# Recognizing a strand edge and its hydrophobic flank on a DUF190 protein

An exposed β-strand edge poses a double problem for a binder. Its backbone needs hydrogen-bond partners in register, while the side chains around it need a complementary surface. On the target studied here, a bacterial DUF190 domain-containing protein, those side chains formed a hydrophobic patch bordered by charges and loops.

Target sequence: MKLHGPAARLTVLIGESDQWRHGPLYHEIVRRAREDGLAGATVLRGIEGYGASSRIHTTRILSLSQDLPVAVVLIDTEERIRAFLPRLDELVTEGLVVLDPVEVIRYAGREAEEP

Starting minibinder, 94 residues: GARRDPDGRTLRFRLTLVRRDGDEEETRVFEAFSYNEAFLIRVVTILAMLAFADPDAPYKSADATQERDGDEVVIDITLRRSNGRIVLVRARAS

Computed backbone of the complex, before any changes:
């Protein structure tokens, strides 16, 4: 795999309880990313890393009593990421998808092998 | 209102987040695609927590308001860290 230097990061913010057919929506997004050969995909369950009580207080944020958001983070060249966007159109009916540039310093499949 | 394109059903916009924490200021810019404007305040608040995370002082809570400013949506977010400090983020969807 040859991902190095300029790349794109696609962050998909959806509900943890969102479903696609028979399983969690975030699982389906990762499955399609793998199917399309994207270099990296991960799911961030941000509740632990952002405080155990990452509650959004007040009457101005209306839906905190619903699912906690999860972030599915996909990384590849901008061209491949943009080719993947239509795959999300079918899946994501509520949520936010954001795209920003990143620089890949290192991409290794099996970096820390046993001696 | 979401605006549809021929191949999708998304509202496409530029999302700019400006964080102020004491005398420090940081800006993050995203190309954004939203499928439901009503969820924008919630997911943008979560994005702000992720974009400006500090592992040494995680955020405990957030308060946010959303207003329109002409053709733009402005979301003002107050993030409260575990150590009691306040971080202000203004998000602008244009």
């Amino acid at each position: 795999m040859k991902l190095h230097g300029p790349a794109a990061r696609l962050t998909v913010l959806i509900g943890e309880s969102d479903q696609w057919r028979h399983g969690p929506l975030y699982h389906e997004i990762v499955r399609r990313a793998r199917e399309d050969g994207l270099a990296g995909a991960t799911v961030l369950r941000g509740i632990e890393g952002y405080g155990a009580s990452s509650r959004i207080h007040t009457t101005r944020i209306l839906s905190l009593s619903q699912d906690l958001p999860v972030a599915v983070v996909l990384i590849d060249t901008e061209e491949r990421i943009r080719a993947f966007l239509p795959r999300l159109d079918e899946l994501v009916t509520e949520g936010l998808v954001v795209l920003d540039p990143v620089e890949v310093i290192r991409y290794a499949g099996r970096e820390a092998e046993e001696p | 209102g979401a605006r549809r394109d021929p191949d999708g059903r998304t509202l496409r916009f530029r999302l700019t987040l400006v964080r102020r924490d004491g005398d420090e200021e940081e800006t993050r810019v995203f190309e954004a695609f939203s499928y439901n404007e009503a969820f924008l305040i919630r997911v943008v608040t979560i994005l702000a927590m992720l974009a400006f995370a500090d592992p040494d002082a995680p955020y405990k809570s957030a308060d946010a308001t959303q207003e329109r400013d002409g053709d733009e949506v402005v979301i003002d977010i107050t993030l409260r860290r575990s150590n009691g400090r306040i971080v202000l983020v203004r998000a602008r969807a244009s």

In the starting model, the binder's second strand paired with the backbone of target G95, V97 and L99. Its helix covered target L13, L96 and V98, and its third strand met the target loop around R55. All mutations were in the binder, and residues belong to the binder unless assigned to the target. Every structure and binding effect described here was a computational prediction rather than a measurement.

## The helix face and its flanking strands

The first candidate, L50→F, showed a large loss in predicted affinity. Leucine had rested against target Y50, whereas the mutant could not be placed reliably on the target. The rigid, bulkier ring may have fitted poorly at this end of the helix.

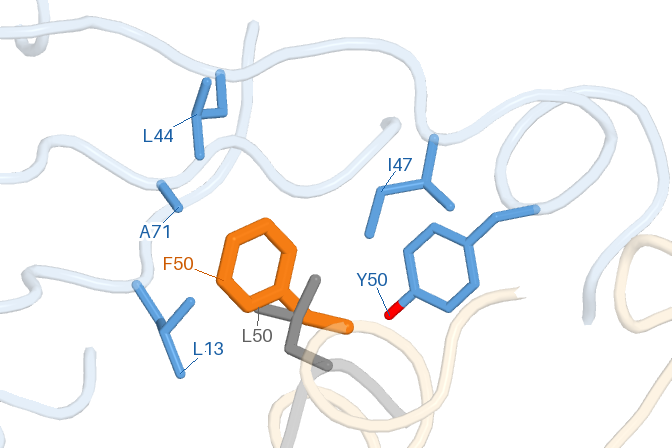
L50→F near target L13, L44, I47, Y50 and A71, with the old side chain gray, the new one orange and target residues blue. Here and below, any dashes link polar atoms that lie close in one sampled model; only those that persist from model to model count as bonds in the text.

Compared with the starting design, the candidate carrying D7→T and V43→I ranked far lower for predicted binding. Loop residue D7 had only grazed target D89, while V43 had packed from the helix against target L13 and L96. No dependable complex emerged. An extra methylene could have crowded that patch, although the two mutations were not tested separately.

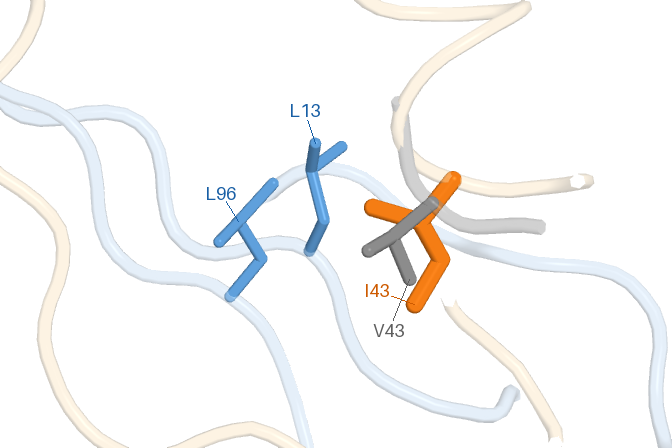
V43→I beside target L13 and L96.

With L47→M and L50→N, modelled engagement of the target waned sharply. L47 had covered target L13 and V98, and L50 had met target Y50, but the new contacts were uncertain. A more flexible chain and a polar amide were plausibly poor substitutes for two leucines on a nonpolar surface.

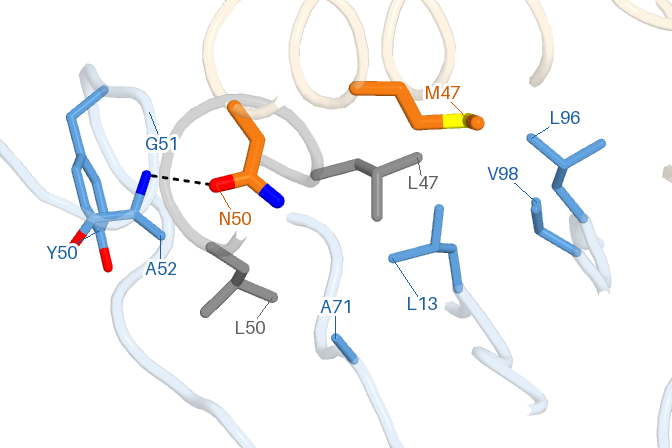
L47→M and L50→N among target L13, Y50, A71, L96 and V98.

Against the starting design, A62→M lost heavily on predicted affinity. This third-strand alanine had formed backbone hydrogen bonds with target R55 and H57 and touched target I56. Methionine may have been too long for that close arrangement, though the model offered no reliable geometry to confirm it.

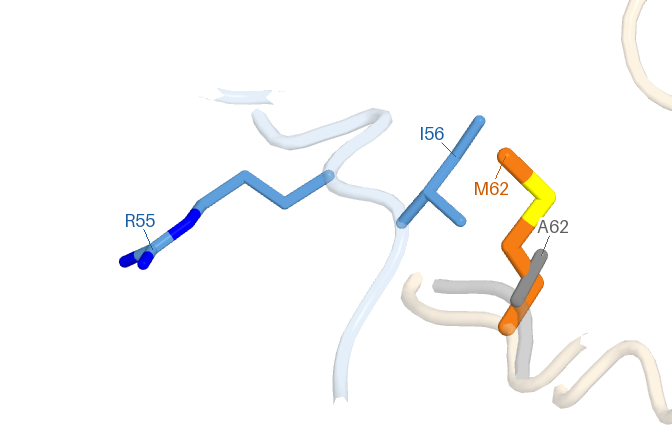
A62→M laid onto the earlier design's pose, beside target R55 and I56.

Swapping in E31→Y and T45→W was predicted to leave a much weaker binder. On the second strand, E31 had formed a salt bridge with target R82 and paired with target L99, while T45 on the helix had touched target I56. The candidate had no well-defined binding mode, and either the lost charge or the added aromatic bulk could have been responsible.

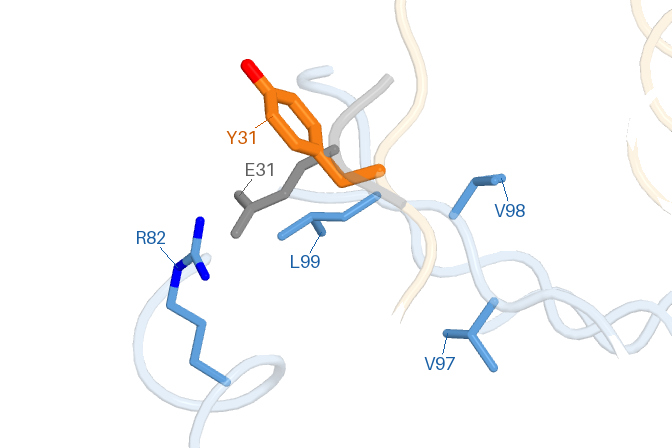
E31→Y laid onto the earlier design's pose, near target R82, V97, V98 and L99.

The combination of A32→L and L40→G brought a large loss in computed affinity. A32 had lain lightly against target L96, V97 and V98, and L40 had packed on target L96. Neither replacement could be located with confidence. Leucine might have crowded the paired strands, while glycine removed a hydrophobic side chain and might have loosened the helix.

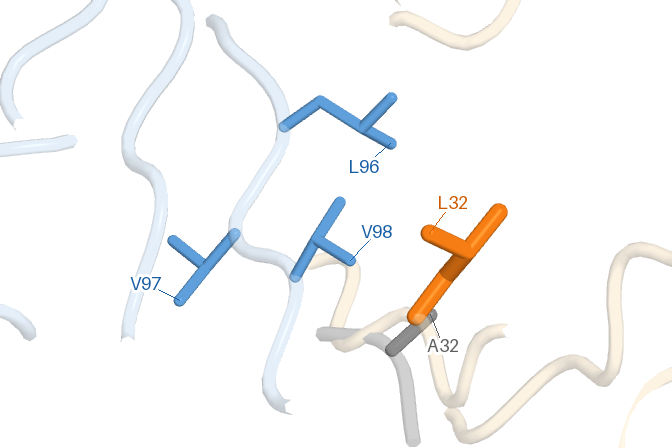
A32→L alongside target L96, V97 and V98.

## The third strand and outlying loops

Benchmarked against the starting design, the candidate with K60→V and S61→D ranked higher for predicted binding, and both mutations were carried forward. Position 60 skimmed target S53, S54 and R55 before and after, and D61 added only a faint contact with target H57 to serine's with target R55. These contacts explained little. Valine's preference for strands, or a less positive surface near target R55, may have helped.

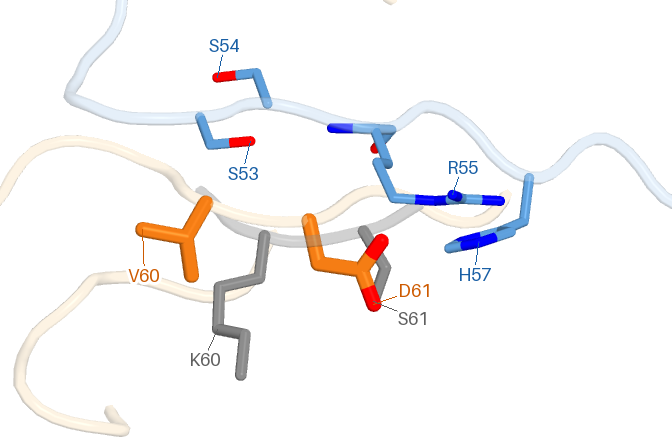
K60→V and S61→D near target S53, S54, R55 and H57.

After N83→D, predicted engagement persisted essentially unchanged, and the mutation was not kept. Neither the amide nor the carboxylate made a lasting target contact from this loop, so the added charge presumably had little to act on.

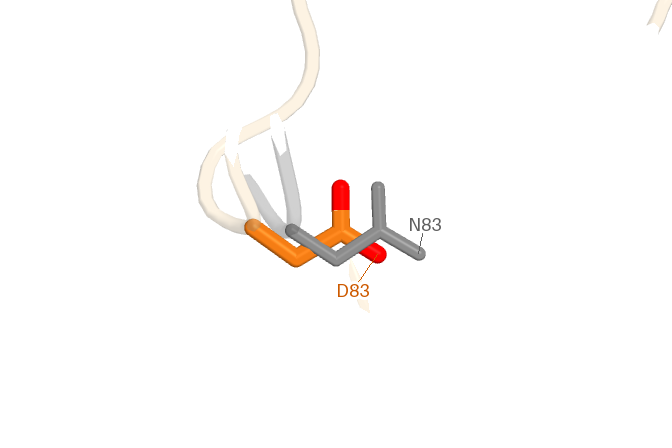
N83→D, with no target residue close enough to be drawn.

Against the best design so far, Y59→H with V60→S lost by a wide margin on predicted affinity. Position 59 retained its backbone hydrogen bond to target S54, and position 60 still brushed the same target loop. Farther away, I46 lost its packing against target L13. The damage may have been indirect, perhaps because a small, polar serine supported the third strand less well, but the histidine could also have contributed.

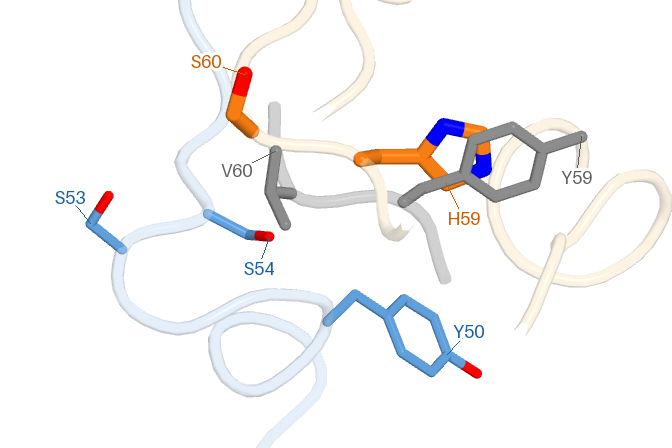
Y59→H and V60→S near target Y50, S53 and S54.

## The hydrophobic patch and the paired strand

Introducing V43→G and I46→A gave a stronger predicted binder, which became the best design so far. Valine had packed against target L13, P69 and L96, a patch that glycine scarcely reached. Alanine kept isoleucine's contacts with target Y50 and P69 but gave up target L13 and I56, and L47 also lost target L13. Meanwhile, F39 gained packing against target L13, I14 and P69. The smaller side chains may together have let the helix settle with its aromatic ring better seated.

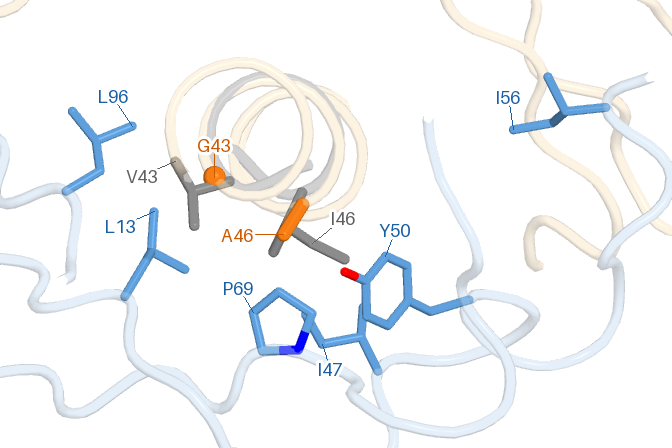
V43→G and I46→A among target L13, Y50, I56, P69 and L96.

The next candidate, S34→L, showed a gain in predicted affinity and was also carried forward. Serine had made only glancing contact with target G95 and L96, whereas leucine packed against target L96 from the second strand. Burying more nonpolar surface probably outweighed the loss of R42's packing against target L62 and D67.

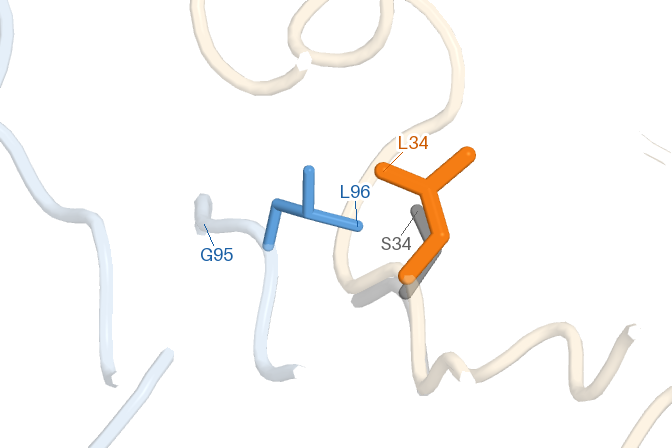
S34→L beside target G95 and L96.

Set beside this new best design, F30→A with E31→N ranked lower for predicted binding. Alanine surrendered the ring's packing against target V98 and D100. Asparagine preserved the backbone hydrogen bond to target L99 but lost the salt bridge to target R82. The bridges from R28 to target D100 and from R42 to target E94 also disappeared. Backbone pairing alone seemed unable to replace these side-chain interactions, though their individual shares were unresolved.

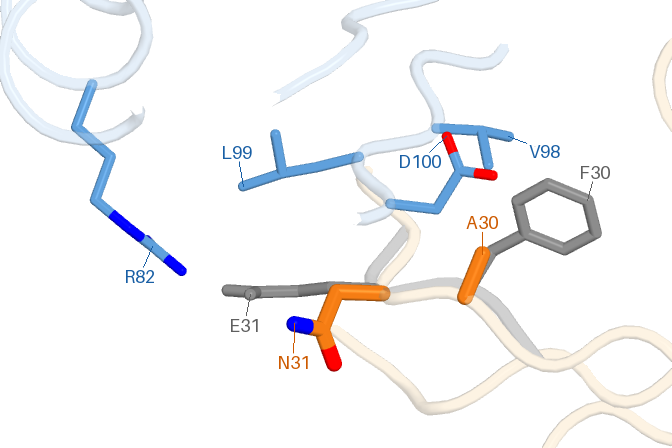
F30→A and E31→N near target R82, V98, L99 and D100.

With F33→W and V60→L, modelled engagement held about steady. Tryptophan kept phenylalanine's packing against target L85 and V97 and its backbone pairing, and it also reached target L99. Position 60 remained marginal, and R42 lost its salt bridge to target E94. The larger ring appeared to fit, but neither mutation was retained.

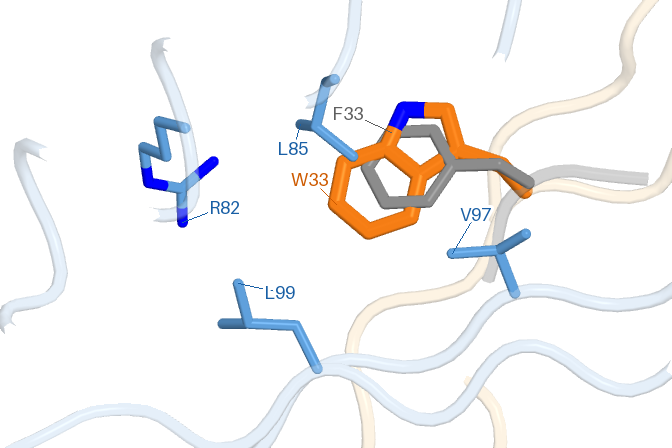
F33→W among target R82, L85, V97 and L99.

## Along the helix and around the rim

The candidate carrying M49→P and Q66→L roughly tied with the best design so far on predicted affinity and was set aside. Position 49 traded packing against target L68 for target I47, and position 66, previously without a lasting contact, gained a backbone hydrogen bond to target T59. R42 gained target P69 but lost its bridge to target E94. These exchanges may have balanced, despite proline's usual cost in a helix.

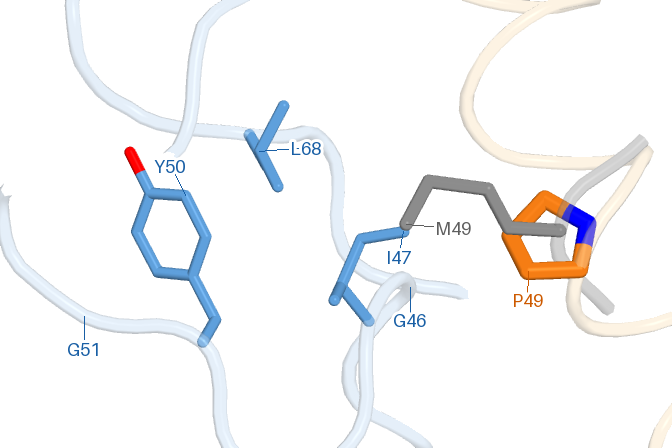
M49→P near target G46, I47, Y50, G51 and L68.

Substituting Y35→W and A64→Q left an about equally good binder in the prediction, so neither was adopted. Like tyrosine, tryptophan hydrogen-bonded to target D89, paired with target G95 and packed against target V92, E94 and V97. It also reached target L88, while position 64 lost faint contacts with target I61 and L62. Both aromatic residues offer a broad face and a hydrogen-bond donor, which may explain their similar behavior.

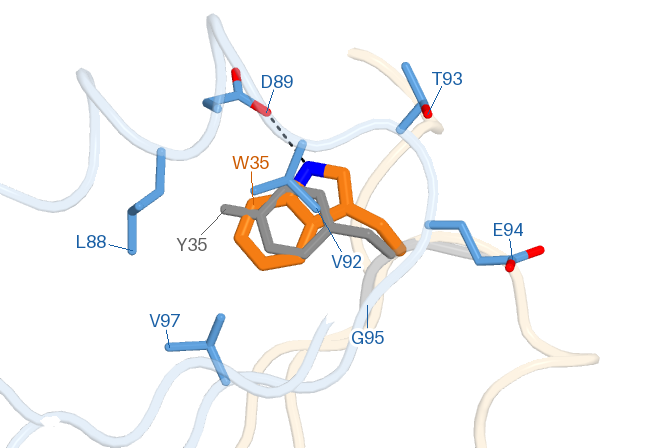
Y35→W among target L88, D89, V92, E94, G95 and V97.

Together, F39→I and V44→I produced no appreciable change in predicted affinity and were not kept. I39 retained target E94 and G95 but lost the ring's contacts with target L13, I14, P69 and L96, while position 44 still only grazed target L96. New contacts elsewhere, including a hydrogen bond from N36 to target E94 and packing of T45 against target I56, may have compensated. The ring was thus apparently replaceable in this setting.

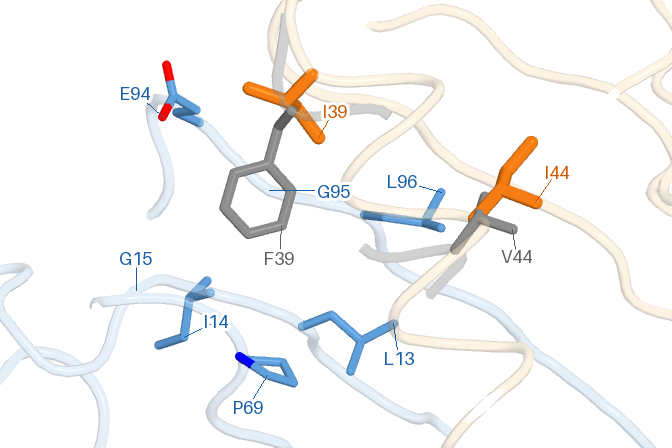
F39→I and V44→I near target L13, I14, P69, E94, G95 and L96.

Compared with the best design so far, T45→V with Y59→F ranked about equally for predicted binding and went no further. Position 45 had no persistent target contact with either side chain. F59 lost tyrosine's backbone hydrogen bond with target G51 and merely brushed target G49, suggesting that this peripheral bond contributed little.

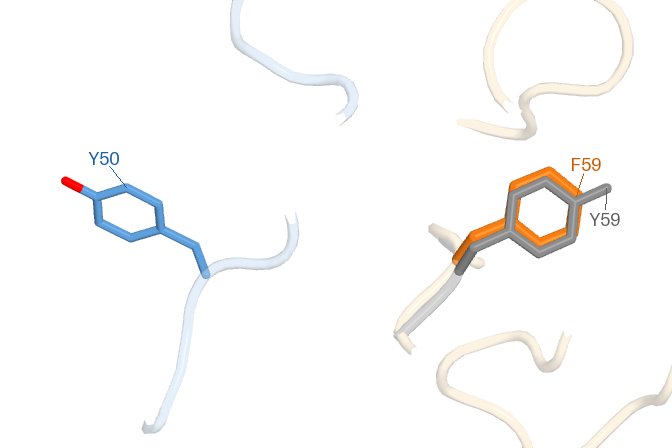
Y59→F beside target Y50.

Predicted engagement stayed much the same with I41→M and R42→S, which were likewise left out. Position 41 lost a slight contact with target L62. Arginine had hydrogen-bonded to the backbone of target D67 and bridged to target E94, whereas serine only just reached target P69. Polar contacts at a rim compete with water, which may be why their removal cost so little.

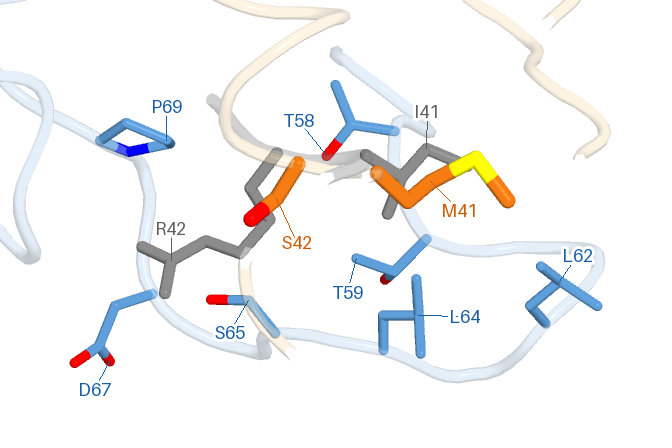
I41→M and R42→S near target L62, L64, S65, D67 and P69.

Against the best design so far, V60→T with A62→Q finished about level on predicted affinity and was not retained. Threonine, β-branched like valine, kept a faint contact with target G49, and glutamine made no lasting contact. By this stage A62 only skimmed target S53, S54 and R55, without its original backbone pairing. That looser arrangement could explain why a long side chain was tolerated where methionine had earlier been costly.

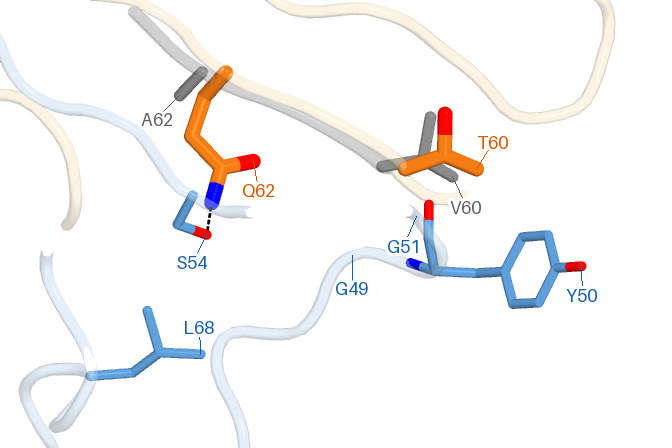
V60→T and A62→Q near target G49, Y50, G51, S54 and L68.

## The interface as a whole

The best design overall carried S34→L, V43→G, I46→A, K60→V and S61→D. It ranked far above the start for predicted binding, and its interface was modelled with confidence.

Final sequence: GARRDPDGRTLRFRLTLVRRDGDEEETRVFEAFLYNEAFLIRGVTALAMLAFADPDAPYVDADATQERDGDEVVIDITLRRSNGRIVLVRARAS

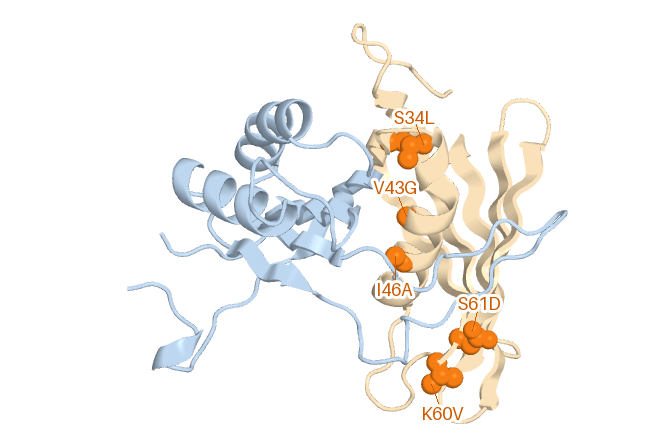
The whole final complex, with the target pale blue, the binder pale orange and side chains that differ from the start shown as orange spheres.

The predictions favored a binder whose positions 31, 33 and 35 paired with the backbone of target L99, V97 and G95, with side chains reinforcing that seam. The preferred strand combined a ring at 30 over target V98 with a carboxylate at 31 facing target R82. It placed an aromatic residue at 33 against target L85 and V97, leucine at 34 against target L96, and an aromatic hydrogen-bond donor at 35 toward target D89.

On the helix, the predictions favored small residues at 43 and 46 together, a hydrophobic residue at 39, and retention of the leucines at 40, 47 and 50. On the third strand they favored valine at 60 with aspartate at 61, although leucine and threonine were tolerated at 60. They argued against phenylalanine at 50 and against a long side chain at 62 wherever that strand paired closely with the target. Less certainly, because the mutations came in pairs, they also disfavored added bulk at 32 or 43, serine at 60, and removal of the ring and charge at 30 and 31.